# Mutating an antibody against a peptidase A2 domain

The surface this antibody covers is a patchwork of strands and loops beside a short helical stretch, rich in arginine and dotted with hydrophobic side chains. It belongs to a peptidase A2 domain-containing protein from Chloroflexota. All structures and binding effects here are computed, and none of these antibodies has been made or assayed.

Target sequence: MPNYDAERFDPPAPFAQLSLRHPINRQRTTNVFMLLDSGADATLIPRKALSSLELEVDASQVYELLAFDGTVSYAFPVQPDLIFLNRVFHGRYLVIEAEWGVFGRDILDFVPVVLNGPALTWHEFRQTS

Starting antibody Fv: VH: EVQLLESGGDLIQPGGSLRLSCAASGVTISDNYMSWVRQAPGKGLEWVSIIYTSGTTTYADSVKGRFTISRDNSKNTLYLQMHSLRAEDTAVYYCARIGYYDNHEVWGKGTTVTVSS VL: DIVMTQSPSFLSASVGDRVTITCRASQGIEAILAWYQQKPGKAPKLLIQAASDLESGVPSRFSGSGSGTEFTLTISSLQPEDFATYYCQQGYGNPDTFGQGTKVEIK

Predicted starting complex, target first:
């Protein structure tokens, strides 16, 4: 079971480590760190994680990111393959200038996770029927 | 509800040309990775071509240079243009939205292409 | 291309039997592997992803395991509706390639 991250966060927070992949040549970058955040409607990817993949953002579209305090910033979409728990997601994500990314509901609605705060762990919920 | 409906399969002679269509409803083709997959009679599944959301296309080596995947976003329709058809191209051709690890993977019912003298 | 080899190509079993199908990859694919069921005249249906994760609505008698180059699909108690052909598919290398299929017939 993955542990919460206590180095970046106090109190510790549920943090995933994943890979991004160029969808065509399948080149891969690893150790992409993402906060699990069901309060976010979109998945946000740190630009540093994309630098080795040579993927271009879709500059024809711009999105507004509204912070909880009402601060507005702007992001362009990008479409890497996102590899998480051996699942490959073919999604459209937003690029941000941040040290780590955010898993939003666009991913979390398709992967049932269990946050176990008392144990400071999280894991994928697996159905048996 | 997401549905994919292929059409355009026919009996055709070697060297001929044919265009397959895949009409989509409940999904926007330009927002998705779209694929053609074929299955020869009594054989397994073989990937043919993908069009990515960027519009970039890839092909299996067996069809490269002869087949072209394309889309018409105004009609929400995917195409496979086939030229220089060979007997080994005989198959059921499926249109699919690629959704490898999500609940949104969708396949059409298939359209049959027969290449025979 | 990554070659996926299934065994057996054909099997016949009785209702209630435990059935195991093997898929071998020509190189390591981690656990980025899916299993599909296809009934005659129908499109393939996704059963399992990530080698072991059952898709929603798939009966719990289906299970998958493996990583690297060796994978298995198991049907713990074969039912009449499980008569079908089963395919593995890797999503690690481009293109995403399929195994040749395993036809399961019920005696």
């Amino acid at each position: 079971m993955p542990n919460y991250d206590a180095e970046r966060f106090d109190p510790p927070a549920p943090f995933a480590q994943l890979s991004l992949r160029h969808p065509i040549n399948r080149q891969r970058t690893t150790n992409v760190f993402m906060l699990l955040d069901s309060g976010a409607d979109a998945t946000l990817i740190p630009r540093k994680a994309l630098s080795s993949l040579e993927l271009e953002v879709d500059a024809s579209q711009v999105y507004e990111l509204l912070a909880f305090d009402g601060t507005v910033s702007y992001a362009f979409p990008v479409q890497p393959d996102l590899i998480f728990l051996n699942r490959v997601f073919h999604g459209r994500y937003l690029v941000i200038e941040a040290e780590w990314g955010v898993f939003g509901r666009d991913i979390l609605d398709f992967v049932p996770v269990v946050l176990n705060g008392p144990a400071l762990t999280w894991h994928e919920f697996r159905q048996t029927s | 509800e997401v549905q994919l409906l292929e059409s355009g399969g026919d009996l055709i002679q070697p060297g001929g040309s044919l265009r397959l269509s895949c009409a989509a409803s409940g999904v926007t083709i330009s927002d998705n990775y779209m694929s053609w997959v074929r299955q020869a009679p009594g054989k397994g599944l073989e990937w043919v071509s993908i069009i990515y959301t960027s519009g970039t296309t890839t092909y299996a080596d067996s069809v490269k240079g002869r087949f072209t995947i394309s889309r018409d976003n105004s009609k929400n329709t995917l195409y496979l243009q086939m030229h220089s058809l060979r007997a080994e191209d005989t198959a059921v051709y499926y249109c699919a939205r690629i959704g490898y690890y999500d609940n949104h993977e969708v396949w059409g019912k298939g359209t049959t292409v027969t290449v025979s003298s | 291309d990554i070659v996926m080899t299934q065994s057996p190509s054909f099997l016949s079993a009785s209702v209630g039997d435990r059935v195991t199908i093997t898929c071998r990859a020509s190189q390591g694919i981690e656990a980025i592997l899916a299993w599909y069921q296809q009934k005659p005249g129908k499109a393939p249906k996704l059963l399992i992803q990530a080698a072991s994760d059952l898709e929603s609505g798939v009966p719990s008698r289906f299970s998958g395991s493996g990583s690297g180059t060796e994978f298995t699909l198991t049907i713990s108690s074969l039912q009449p509706e499980d008569f079908a052909t089963y395919y593995c598919q890797q999503g690690y290398g481009n293109p995403d390639t399929f195994g040749q299929g395993t036809k399961v017939e019920i005696k």

Antibody residues are marked HC (heavy chain) or LC (light chain) and numbered sequentially along each chain; unmarked residues belong to the target. Each mutant is built on, and compared with, the incumbent, the leading design at that point.

## Glycine in place of HC Tyr52

In CDR-H2, HC Tyr52 rests against the target's Pro23 and Ile24 and hydrogen-bonds to the Pro23 backbone. What happens without its side chain?

Result: Predicted binding is about the same, so the incumbent stays. The glycine only grazes Gln79, but HC Ser54 now hydrogen-bonds to that residue, which may offset the loss.

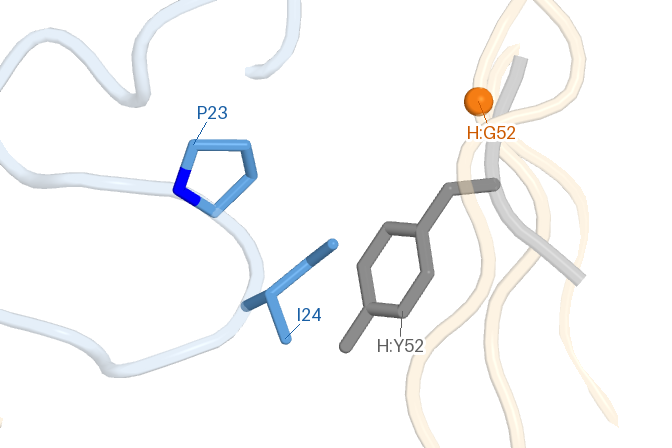
Glycine in place of HC Tyr52 near Pro23 and Ile24, with the old side chain in gray, the new in orange and target residues in blue. Here and below, any dashes link polar atoms that lie close in one sampled model; the discussion ignores those that don't recur across predictions.

## Tyrosine in place of LC Ala31, threonine in place of LC Ile32

Both CDR-L1 residues touch the target's Asn86, and LC Ala31 also bonds to it through its backbone. How does a more polar pair fare?

Result: The mutant underperforms in silico and is dropped. Neither new residue keeps a lasting contact, the antibody shifts, and salt bridges to Arg28 and Arg87 disappear. The tyrosine may be too bulky, or the threonine a poor substitute for isoleucine's hydrophobic surface.

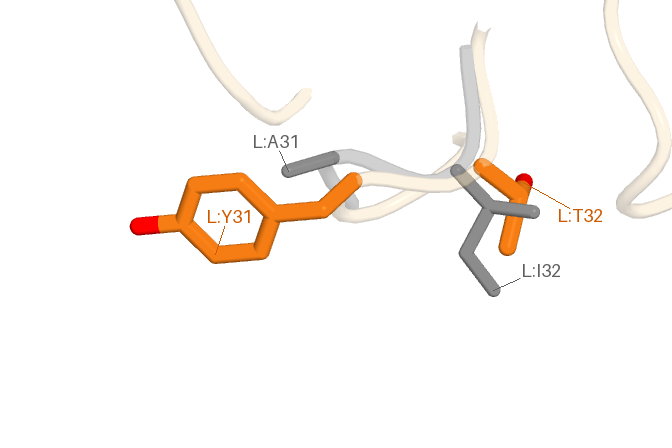
Tyrosine in place of LC Ala31 and threonine in place of LC Ile32, with the old antibody overlaid on the new pose.

## Methionine in place of HC Tyr101, serine in place of HC Asp102

In CDR-H3, HC Tyr101 leans on the target's Arg87 and HC Asp102 on Phe110. What comes of trading away a ring and a charge?

Result: The pair is predicted to boost binding and becomes the incumbent. Methionine meets Phe89, while serine brushes Asp106 and Phe110. A flexible, nonpolar chain and a neutral neighbor plausibly suit this aromatic patch, though their contributions cannot be separated.

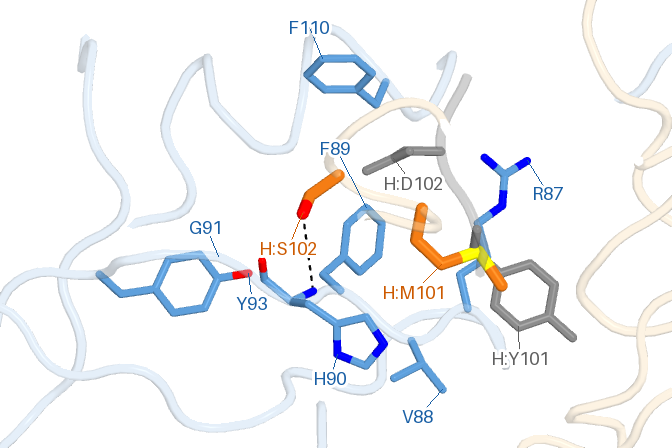
Methionine in place of HC Tyr101 and serine in place of HC Asp102, near Arg87, Phe89 and Phe110.

## Threonine in place of LC Gly91, histidine in place of LC Pro95

The backbone of LC Gly91, in CDR-L3, hydrogen-bonds to the target's Arg21 and Arg26; LC Pro95 has no regular partner. What does changing both do?

Result: The predicted effect is positive, and both mutations carry forward. Threonine keeps only the Arg21 bond, and histidine just reaches Arg26. Elsewhere, HC Tyr100 gains hydrogen bonds to the backbones of His90 and Asp106, so the benefit may come indirectly from how the loops settle.

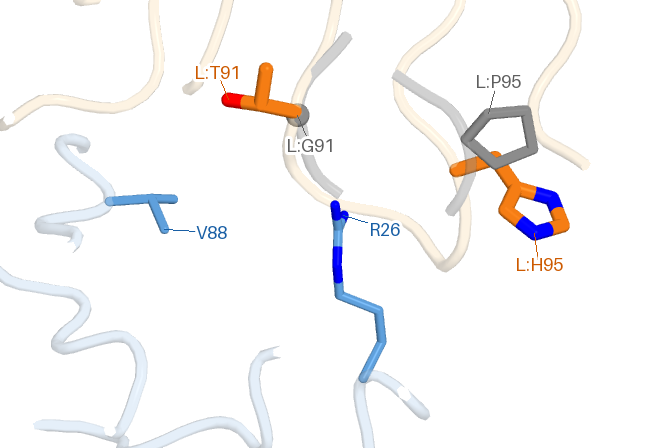
Threonine in place of LC Gly91 and histidine in place of LC Pro95, with Arg26 and Val88.

## Serine in place of HC Thr56

HC Thr56, in CDR-H2, sits against the target's Ile24. Does its methyl group matter?

Result: The predicted effect is neutral, and the incumbent stands. Serine touches Ile24 too, suggesting that the methyl adds little.

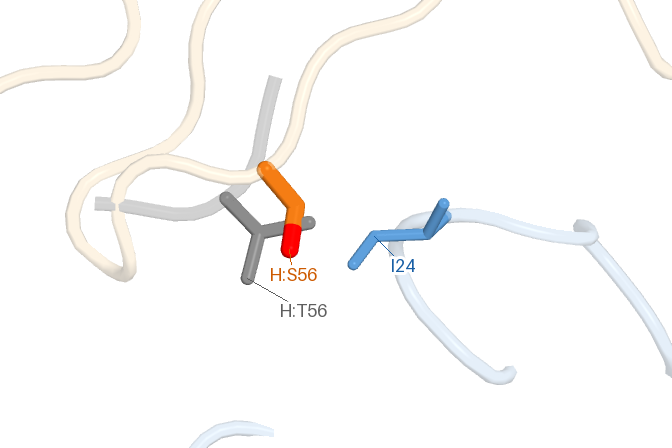
Serine in place of HC Thr56, beside Ile24.

## Glycine in place of LC Ala31

LC Ala31 both nestles against the target's Asn86 and makes a backbone hydrogen bond to it. What if only the backbone remains?

Result: Glycine is predicted to stabilize the complex, giving a new incumbent. The hydrogen bond survives while the packing goes. Extra room or flexibility may let the loop sit more comfortably, which would also fit the earlier setback involving tyrosine here.

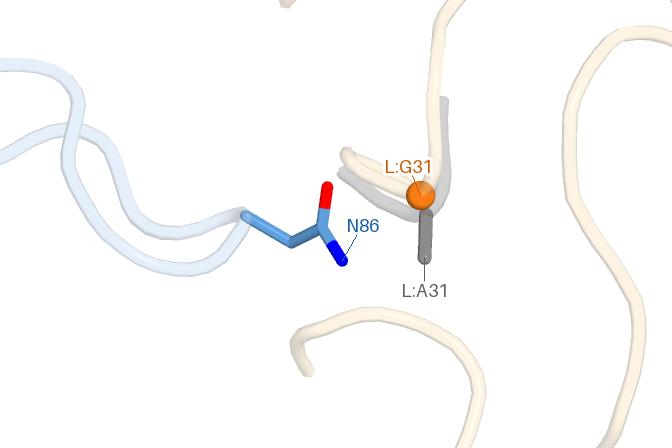
Glycine in place of LC Ala31, beside Asn86.

## Lysine in place of HC Ile98, glutamine in place of LC Asn94

HC Ile98 in CDR-H3 now only skims the target's His90, and LC Asn94 in CDR-L3 lightly touches Asn25 and Arg26. What do longer side chains bring?

Result: The mutant draws level in silico and is not kept. Glutamine lies against Arg26 and hydrogen-bonds to the Ile24 backbone, while lysine puts a positive charge near that same arginine. These effects could cancel, or both could be small.

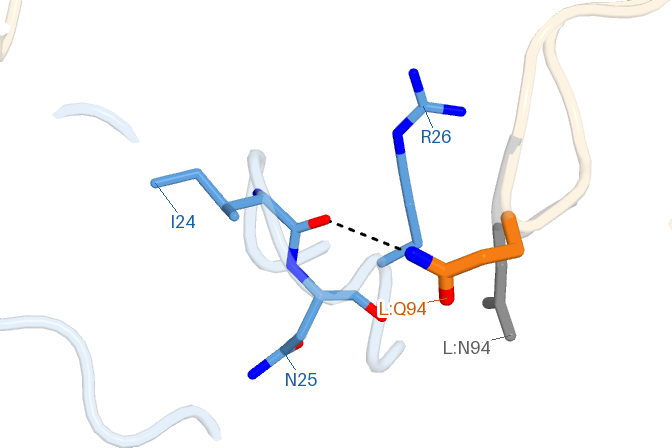
Glutamine in place of LC Asn94, with Ile24, Asn25 and Arg26.

## Glutamine in place of LC Asn94

LC Asn94 has only glancing contact with the target's Asn25 and Arg26. How does glutamine do alone?

Result: It is expected neither to help nor to hurt, so asparagine stays. Glutamine again meets Arg26, this time without the Ile24 bond, and the closer contact apparently adds little.

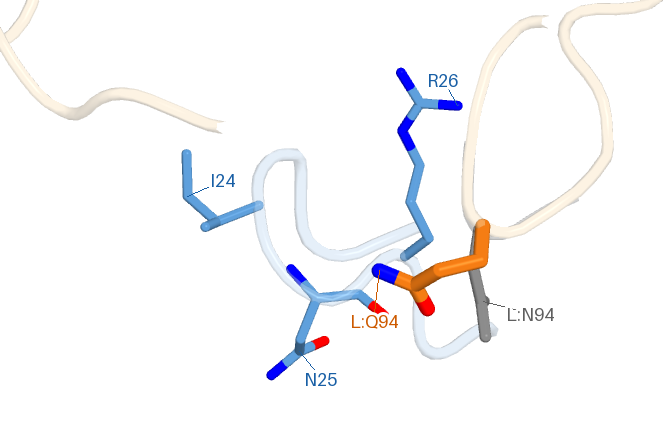
Glutamine in place of LC Asn94, near Ile24, Asn25 and Arg26.

## Tryptophan in place of both HC Met101 and LC Thr91

In the incumbent, HC Met101 lies against the target's Arg87, Phe89 and Phe110, and the LC Thr91 backbone bonds to Arg21. How do large rings fit here?

Result: They are predicted to diminish binding and are discarded. Both keep the old partners, and LC Trp91 adds Val88. However, HC Tyr100 loses its hydrogen bond to Tyr93, and HC Ser102 loses one to the Val88 backbone. Bulk at either site may push CDR-H3 out of place.

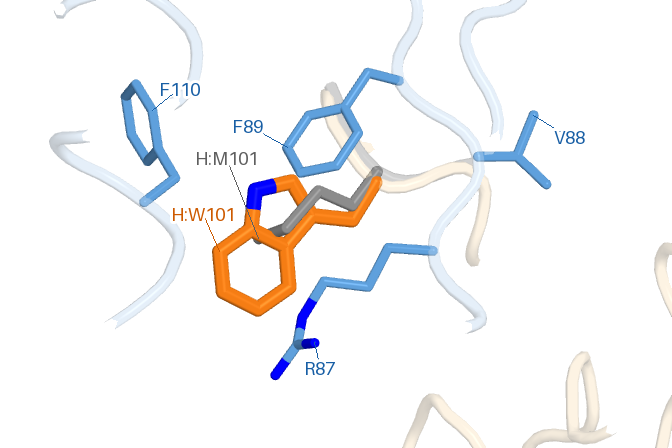
Tryptophan in place of HC Met101, among Arg87, Val88, Phe89 and Phe110.

## Lysine in place of HC Ile98

HC Ile98 makes only slight contact with the target's His90. What does lysine do on its own?

Result: Predicted binding holds steady, and isoleucine is retained. Lysine again approaches the like-charged Arg26, while HC Tyr100 picks up Ile107. Any repulsion seems mild or compensated.

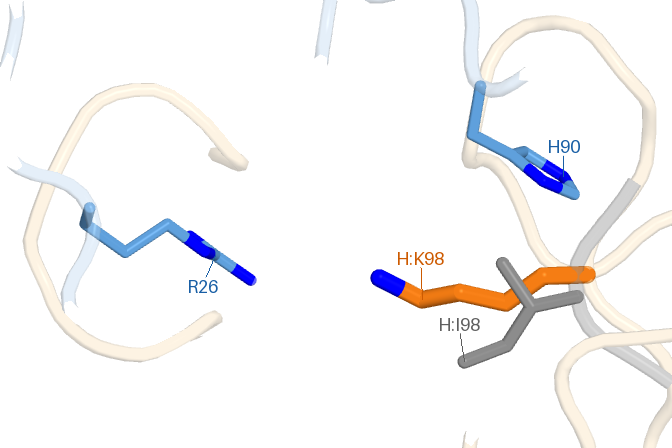
Lysine in place of HC Ile98, with Arg26 and His90.

## Serine in place of HC Thr56, revisited

HC Thr56 still touches the target's Ile24. Does serine behave differently now that the incumbent has LC Gly31?

Result: The two designs tie in silico, leaving the incumbent in place. Serine preserves the Ile24 contact, so either small residue seems adequate.

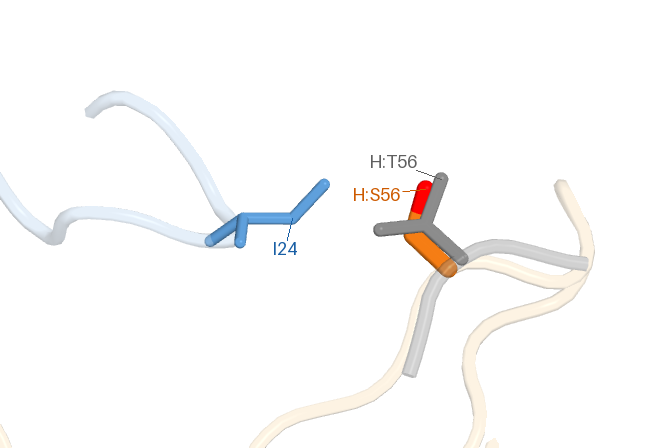
Serine in place of HC Thr56, next to Ile24.

## Serine in place of HC Thr56, glutamine in place of LC Asn94

HC Thr56 meets the target's Ile24, while LC Asn94 grazes Asn25 and Arg26. What happens when these mutations are combined?

Result: No clear change in binding is predicted, and neither is adopted. Serine touches Ile24 and glutamine touches Arg26, as they do separately, with no sign of cooperation.

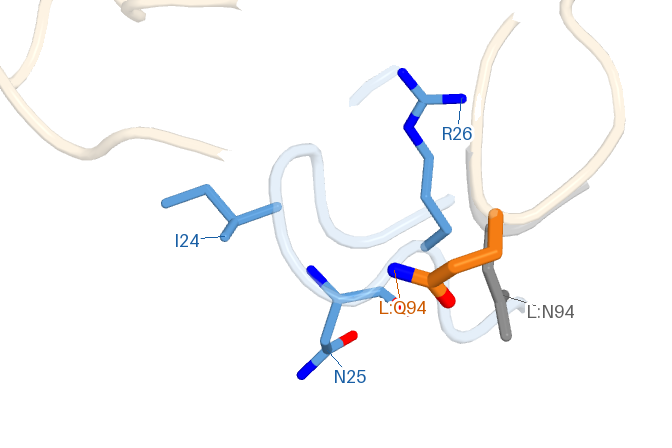
Glutamine in place of LC Asn94, alongside Ile24, Asn25 and Arg26.

## Phenylalanine in place of LC Ala50, isoleucine in place of LC Tyr92

LC Ala50, in CDR-L2, tucks against the target's Asn86 and Arg87. LC Tyr92, in CDR-L3, lies along Arg28, hydrogen-bonds to it, and bonds to Arg21 through its backbone. How does a more hydrophobic pair do?

Result: The predicted effect is strongly negative, and the incumbent remains. Phenylalanine keeps Arg87 but loses Asn86, and isoleucine keeps only the Arg21 bond. CDR-H3 also loses hydrogen bonds to Tyr93 and Val88. Crowding at LC 50, losing the grip on Arg28, or both could be responsible.

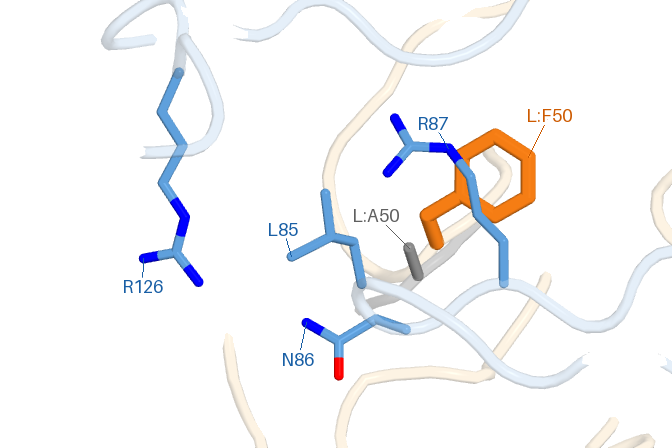
Phenylalanine in place of LC Ala50, near Leu85, Asn86, Arg87 and Arg126.

## Phenylalanine in place of HC Tyr100, leucine in place of LC Ile32

HC Tyr100, in CDR-H3, contacts the target's Phe89, His90, Gly91, Asp106 and Phe110. It pairs backbone to backbone with His90 and hydrogen-bonds to Tyr93 and the Asp106 backbone. LC Ile32 touches Asn86 and Val88. Do close chemical relatives behave alike?

Result: These mutations are expected to hurt, and both are rejected. Phenylalanine keeps most of the packing and the His90 pairing but loses the bonds to Tyr93 and Asp106. Leucine trades Val88 for Ile83 and Arg87. The missing hydroxyl is a likely cause, although leucine may contribute.

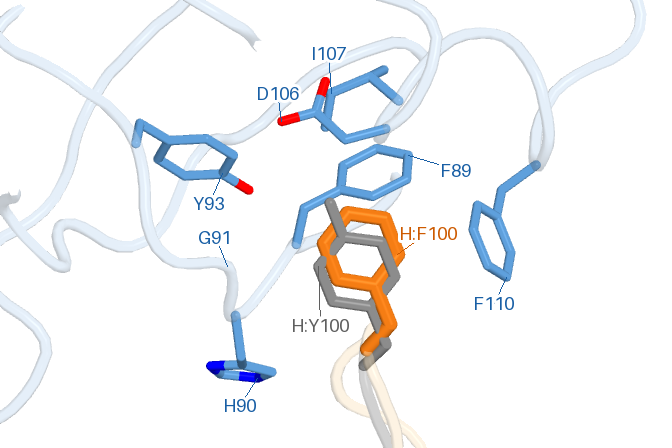
Phenylalanine in place of HC Tyr100, surrounded by Phe89, His90, Tyr93, Asp106 and Phe110.

## The final design

The best design overall carries HC Met101, HC Ser102, LC Gly31, LC Thr91 and LC His95. It far outperforms the starting antibody in silico, and its interface is modelled with confidence.

Final sequence: VH: EVQLLESGGDLIQPGGSLRLSCAASGVTISDNYMSWVRQAPGKGLEWVSIIYTSGTTTYADSVKGRFTISRDNSKNTLYLQMHSLRAEDTAVYYCARIGYMSNHEVWGKGTTVTVSS VL: DIVMTQSPSFLSASVGDRVTITCRASQGIEGILAWYQQKPGKAPKLLIQAASDLESGVPSRFSGSGSGTEFTLTISSLQPEDFATYYCQQTYGNHDTFGQGTKVEIK

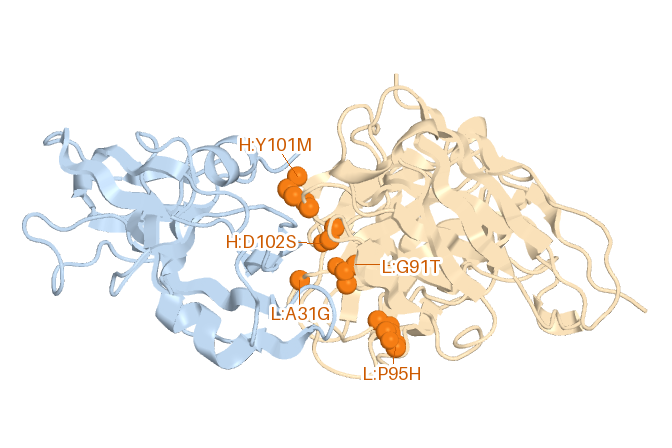
The final complex, with the target in pale blue, the antibody in pale orange and the mutated side chains as orange spheres.

## What this target wants

The predictions favor a CDR-H3 fitted along the target's stretch from Arg87 to Gly91. That means tyrosine at HC 100, offering both ring and hydroxyl; flexible, nonpolar methionine at HC 101 against Phe89 and Phe110; and small, neutral serine at HC 102, bonding to Val88.

Around Asn86, they favor glycine at LC 31, alanine at LC 50 and isoleucine at LC 32. The target's arginines meet acidic partners throughout the light chain: LC Glu30 with Arg28, LC Asp53 with Arg87 and LC Asp96 with Arg26. The favored CDR-L3 also offers backbone hydrogen bonds to Arg21 and Arg26, pairs LC Thr91 with LC His95, and keeps LC Tyr92 against Arg28.

HC 52, HC 56, HC 98 and LC 94 appear tolerant of the substitutions tried. The models argue against bulky rings at LC 31, LC 50, LC 91 or HC 101, and against replacing HC Tyr100 or LC Tyr92, though each of those warnings comes from a double mutant.